# Tuning a minibinder against a Helicobacter DUF2018 protein

The starting design is a 63-residue minibinder that rests its second and third helices against a DUF2018 domain-containing protein from Helicobacter.

Target sequence: MDAFFEGTPLQKWQEIILNASPTLVGLELEALLERIAVYEALLEHQGIDIESAFVNYRFDETHKEALRVAKDNLAIESMAKILGNYE

Starting design: SKKVSEKEFREGFLKLYEKIKKKESVSKSLKRIVDEWKEAVEKGDKYPNPYLILQFLNWLLSL

Here is the predicted structure of the unmutated complex.
């Protein structure tokens, strides 16, 4: 196997986003935006102030490692969706 | 360019698939995606870049 898949998950995800076909990248980016929009709508329906909740979570040091792991997992999942159709 | 025969891909994929399913650090969402890939492989469906899929799975196992 060669060095194409080396580096952190986030680094490899960024490389794939920048180099995969615009169509595949566009579909994935739209899917990510749709997820965000759906999650925000659900949170607002529960009465949560999304802006405040985001800031409180994002800058709370006790969540730092969990957030890093979650971002890595999302990057890997996003890569997998693109790679299933990659040319 | 690097190519993998259909037989080489099937055999390599299924071996890596079993290791991925046992790896605790792999998220449930990713395991579901790989399960979909396994179903396609068992049906004989073709992938645009089978070598890249094998490289990806090997990388996942190295994490």
């Amino acid at each position: 196997m060669d060095a194409f898949f080396e580096g952190t998950p986030l680094q490899k995800w960024q490389e794939i986003i920048l180099n995969a076909s615009p169509t595949l990248v566009g579909l994935e980016l739209e899917a990510l935006l749709e997820r965000i929009a759906v999650y925000e709508a659900l949170l607002e329906h529960q009465g949560i102030d999304i802006e405040s909740a985001f800031v409180n979570y994002r800058f709370d040091e006790t969540h730092k490692e969990a957030l890093r792991v979650a971002k890595d997992n999302l990057a890997i999942e996003s890569m997998a969706k693109i790679l299933g159709n990659y040319e | 360019s690097k190519k993998v025969s259909e037989k080489e891909f099937r055999e390599g994929f299924l071996k890596l698939y079993e290791k991925i399913k046992k790896k605790e650090s792999v998220s449930k969402s990713l395991k579901r995606i790989v399960d979909e890939w396994k179903e396609a492989v068992e049906k004989g469906d073709k992938y645009p870049n089978p070598y890249l899929i094998l490289q990806f799975l090997n990388w996942l196992l190295s994490l």

On binder helix 2, L30, I33 and W37 follow the target helix from I76 to G84. On helix 3, F56 and W59 cover a largely nonpolar patch around target F5, I76 and M79. All structures and outcomes here come from computation, with nothing measured experimentally.

Edits are always in the binder, and each variant is compared with the reference, the best design so far.

## 1. Q55H

What does Q55H do on helix 3?

Prediction: The edit is neutral. Binder Q55 lies against target F5, but the histidine variant cannot be placed reliably, so contacts offer no explanation.

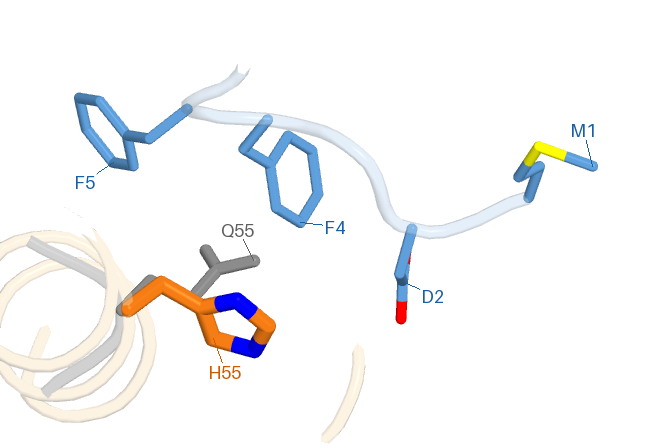
Q55H near target M1, D2, F4 and F5, with the old side chain gray, the new one orange and target residues blue. Here and below, any dashes link polar atoms that lie close in one sampled model; the discussion ignores those that don't recur across predictions.

## 2. K2R+L52Y

How does K2R+L52Y compare?

Prediction: It ranks about the same. On helix 3, L52 meets target F4, F5, L83 and Y86, whereas tyrosine meets M1 and A3. The loop edit K2R loses a marginal contact with target D2. Leucine's particular contacts may be dispensable.

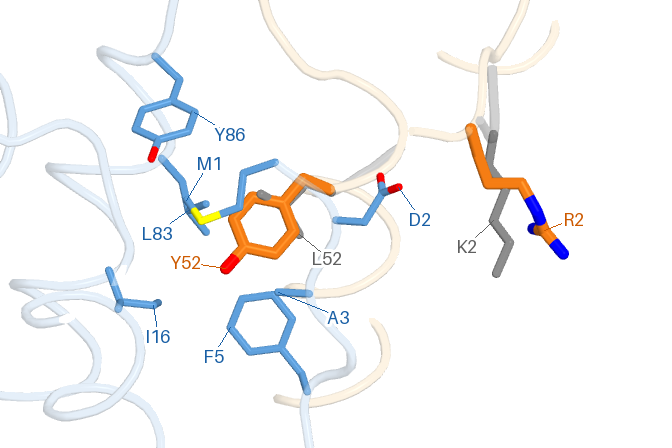
L52Y and K2R with target M1, D2, A3, F5, L83 and Y86.

## 3. L30R+L54V

What follows from L30R+L54V?

Prediction: The pair is deleterious. Binder L30 sits against target I76 and E77, while L54 on helix 3 has no stable contact. The variant's placement is uncertain, but a charge may be unwelcome beside nonpolar I76.

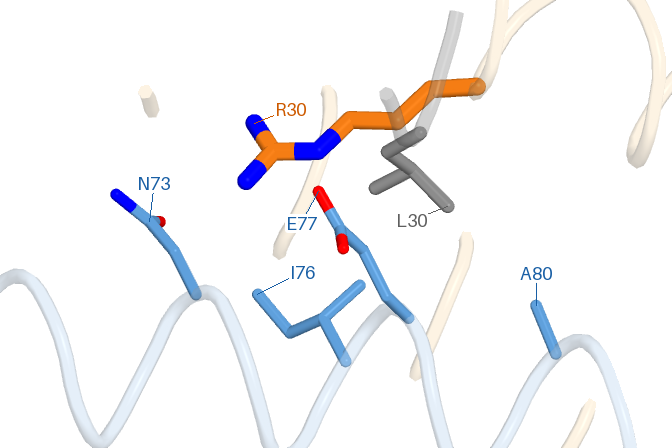
L30R with target N73, I76, E77 and A80.

## 4. I33L

Does moving a methyl branch with I33L matter?

Prediction: The ranking hardly changes. Isoleucine touches target E77, A80 and K81, and leucine keeps only K81, suggesting some latitude at this helix 2 site.

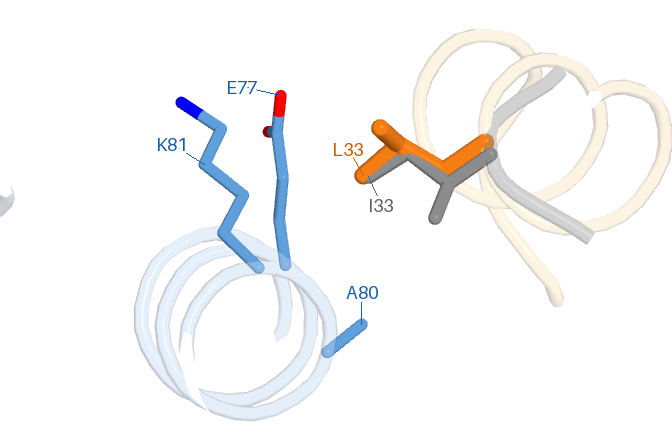
I33L with target E77, A80 and K81.

## 5. L30K+L54F

Where does L30K+L54F rank?

Prediction: It is inferior by the score. No dependable pose emerges, but a positive charge again replaces the leucine beside target I76. That points to a nonpolar preference, although L54F could also contribute.

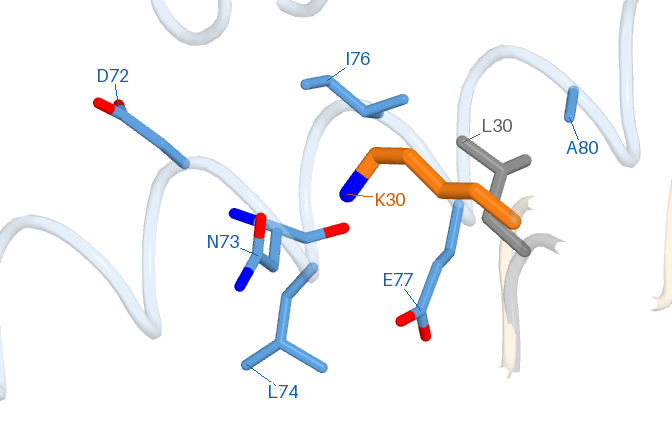
L30K, laid onto the earlier design's pose, with target N73, I76, E77 and A80.

## 6. Q55K

What does adding a charge with Q55K do?

Prediction: The effect is neutral. Lysine stays against target F5 and forms a salt bridge with target D2, which also gains a hydrogen bond from binder Y51. These polar pairings may only repay the cost of shedding water.

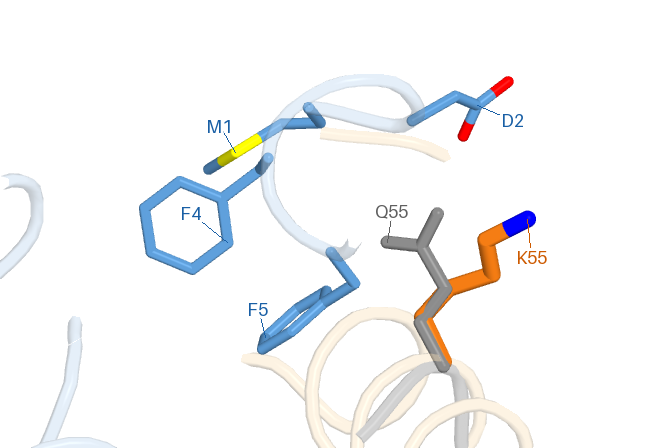
Q55K with target M1, D2, F4 and F5.

## 7. I53V+F56M

How does helix 3 respond to I53V+F56M?

Prediction: The pair is predicted to weaken binding. Binder I53 grazes target L83, while F56 spans target F5, I76, M79, A80 and L83. Losing that broad ring is the likelier cause, though the edits are not separated and the variant's pose is unresolved.

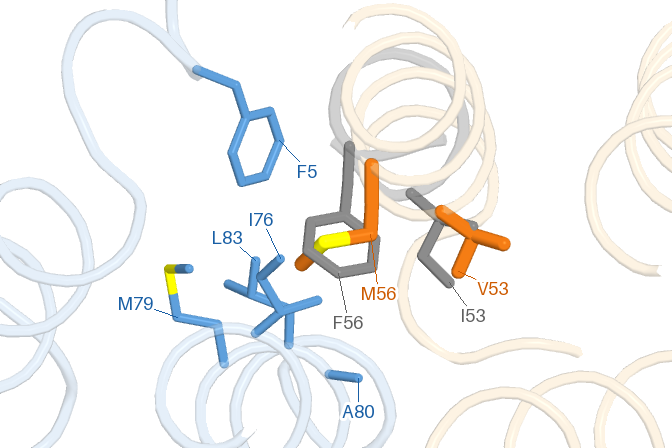
F56M and I53V with target F5, I76, M79, A80 and L83.

## 8. P48I+N49Y

What happens with P48I+N49Y, in the loop between helices 2 and 3?

Prediction: The variant ranks better and replaces the starting design as the reference. Both old residues reach only target Y86, N49 faintly. Now I48 lies along target N85, Y86 and E87 and forms a backbone hydrogen bond with N85. Binder Y49 meets target L83 and hydrogen-bonds to the backbone of target S21.

Unlike proline, isoleucine has a backbone NH to donate, which may help the loop pair with the target's tail. Helix 2 contacts also shift, and neither edit can be credited alone.

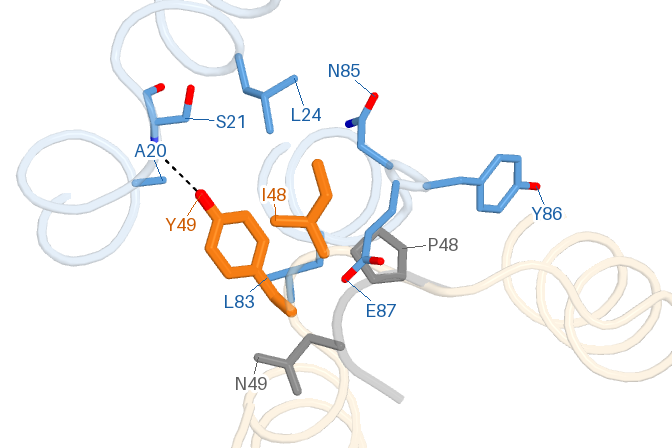
P48I and N49Y with target S21, L83, N85, Y86 and E87.

## 9. L30Y+K46R

What is the effect of L30Y+K46R?

Prediction: It ranks worse. Tyrosine keeps the contact with target I76 and adds a hydrogen bond to target N73, while R46 preserves the loop's backbone bond to target E87. The contacts do not explain the drop, though the ring may fit less comfortably than leucine.

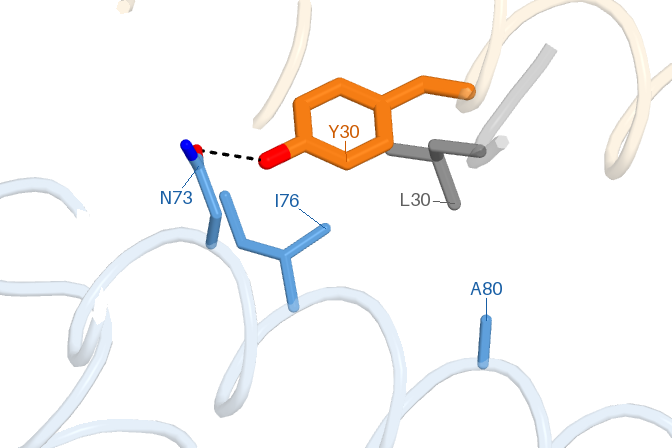
L30Y with target N73, I76 and A80.

## 10. A40G

What comes of removing a methyl group from helix 2 with A40G?

Prediction: The edit is beneficial and is carried forward. Alanine touches target Y86, whereas glycine has no lasting contact. No new interaction accounts for the gain, but the target's tail may have more room to settle.

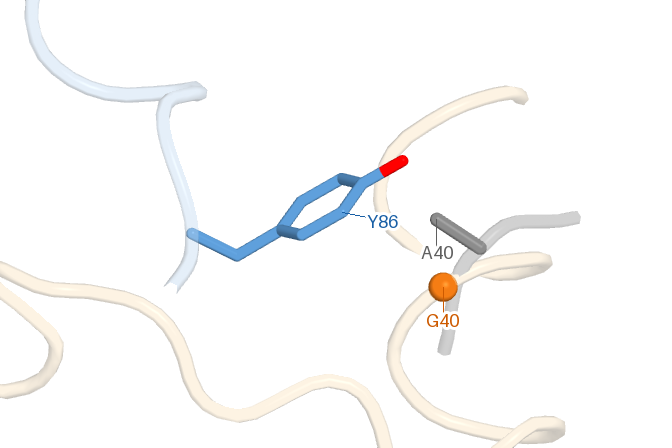
A40G beside target Y86.

## 11. Y47F

Does the loop edit Y47F make a difference?

Prediction: The variant is superior by the score and becomes the reference. Both rings rest on target G84 and Y86, so the hydroxyl appears unnecessary and may be costly to bury. Elsewhere, binder I48 picks up contact with target E87, and binder W37 loses target L83.

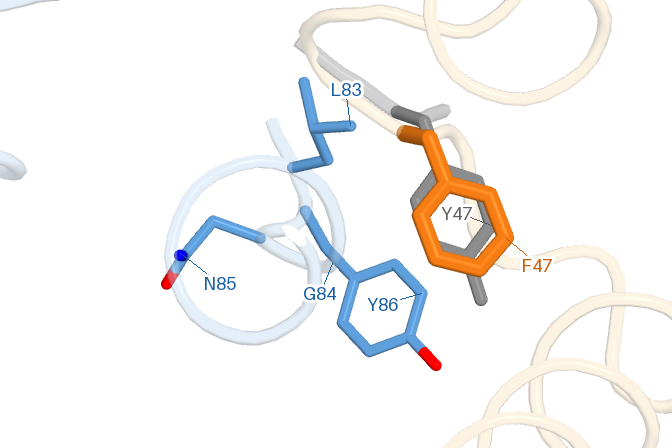
Y47F with target L83, G84, N85 and Y86.

## 12. I33M

How does the more flexible side chain of I33M fare?

Prediction: It ranks about level with the reference, which stays. Methionine retains target A80 and K81 but gives up E77, again suggesting tolerance for nonpolar residues of similar size.

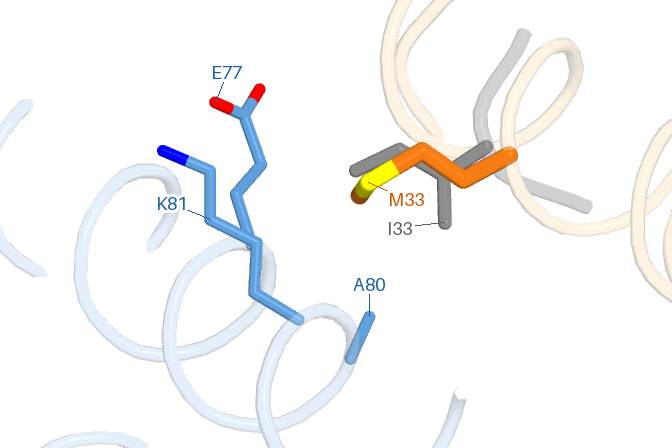
I33M with target E77, A80 and K81.

## 13. K46W+F47V

What does K46W+F47V do in the loop?

Prediction: The pair is strongly deleterious. In the reference, K46 pairs with the backbone of target E87, and F47 covers target G84 and Y86. The variant has no trustworthy pose. Valine may cover too little, tryptophan may crowd the loop, or both.

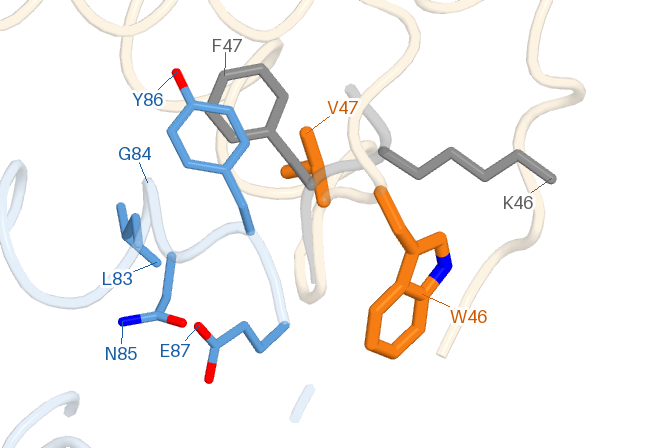
F47V and K46W with target G84, N85, Y86 and E87.

## 14. L52E+L60Y

How does L52E+L60Y on helix 3 compare?

Prediction: It is predicted to strengthen binding, and both edits are kept. Binder L52 leans on target L83, which glutamate only brushes. Tyrosine keeps L60's contact with target I76, and binder S27 and S29 regain contacts with target E77, S27 through a hydrogen bond. The binder may seat a little differently, but either edit could be responsible.

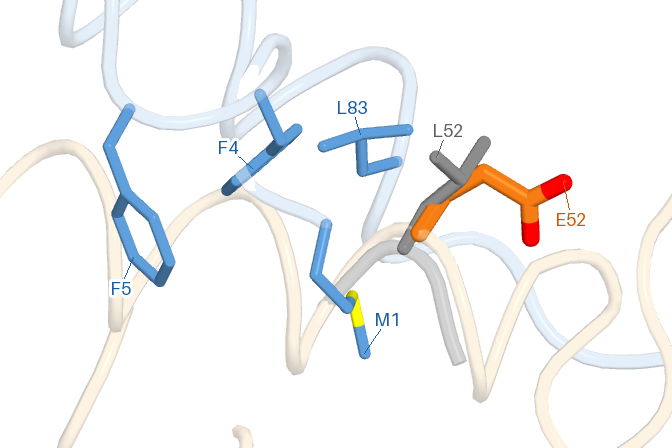
L52E with target M1, F4, F5 and L83.

## 15. I33V+S62V

What results from I33V+S62V?

Prediction: The variant ranks far worse. Binder position 33 touches target A80 before and after, and position 62 has no persistent contact either way, so contacts leave the result unexplained. Valine's smaller size at 33, or its modest helix propensity at either site, may matter.

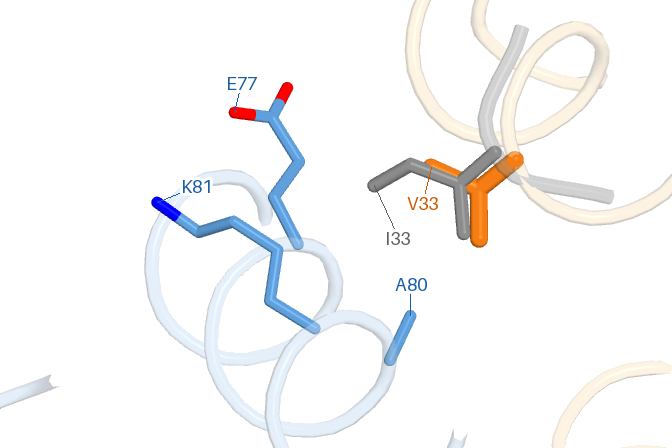
I33V with target E77, A80 and K81.

## 16. K46W+F47M

Where does K46W+F47M stand?

Prediction: It is markedly inferior by the score. Tryptophan keeps the backbone bond to target E87 and adds another hydrogen bond to it, while methionine still meets target G84 and Y86. Retained contacts evidently do not ensure a similar ranking. Both variants with K46W also lose the F47 ring, so the two causes cannot be separated.

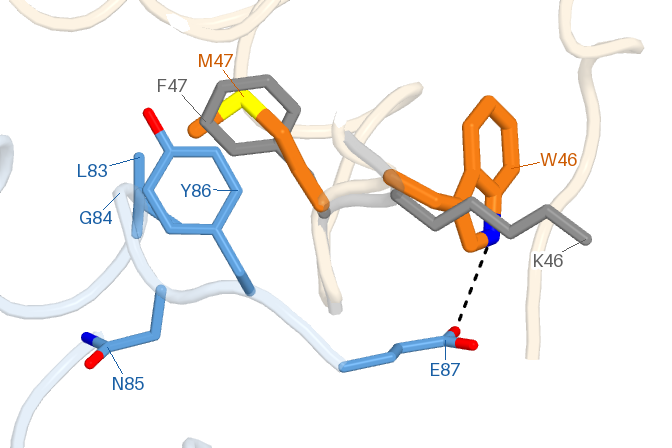
F47M and K46W with target G84, N85, Y86 and E87.

## The best design and what the target wants

Variant 14 is the best overall. It carries A40G+Y47F+P48I+N49Y+L52E+L60Y and ranks far better than the start.

Final design: SKKVSEKEFREGFLKLYEKIKKKESVSKSLKRIVDEWKEGVEKGDKFIYPYEILQFLNWYLSL

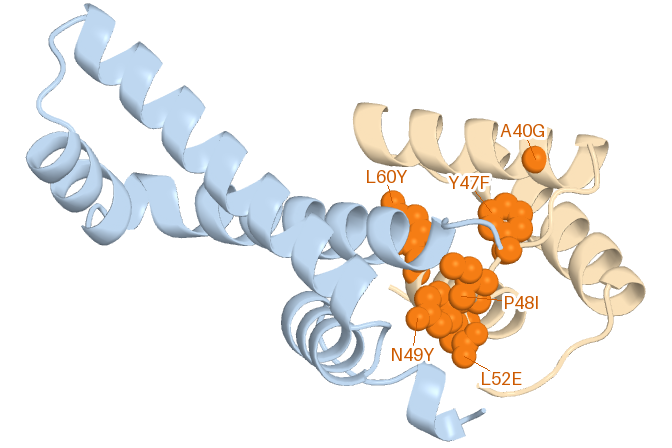
The final complex, with the target pale blue, the binder pale orange and side chains that differ from the start as orange spheres.

The predictions favor a nonpolar binder face over target I76, M79, A80 and L83. It has leucine at 30, isoleucine or a similarly sized nonpolar residue at 33, and an aromatic ring at 56. Binder W37 and W59 complete this face, though neither is varied. Glutamate at 52 and tyrosine at 60 are favored as a pair.

Along the target's tail, the predictions favor backbone hydrogen bonds from binder positions 46 and 48 to target E87 and N85, together with glycine at 40, phenylalanine at 47, and the combination of I48 and Y49.

They disfavor variants with a positive charge or tyrosine at binder position 30, methionine at 56, valines at 33 and 62, or tryptophan at 46 with a nonaromatic residue at 47. Each of these cautions rests on paired edits. An extra hydrogen bond or salt bridge does not by itself ensure a better predicted binder.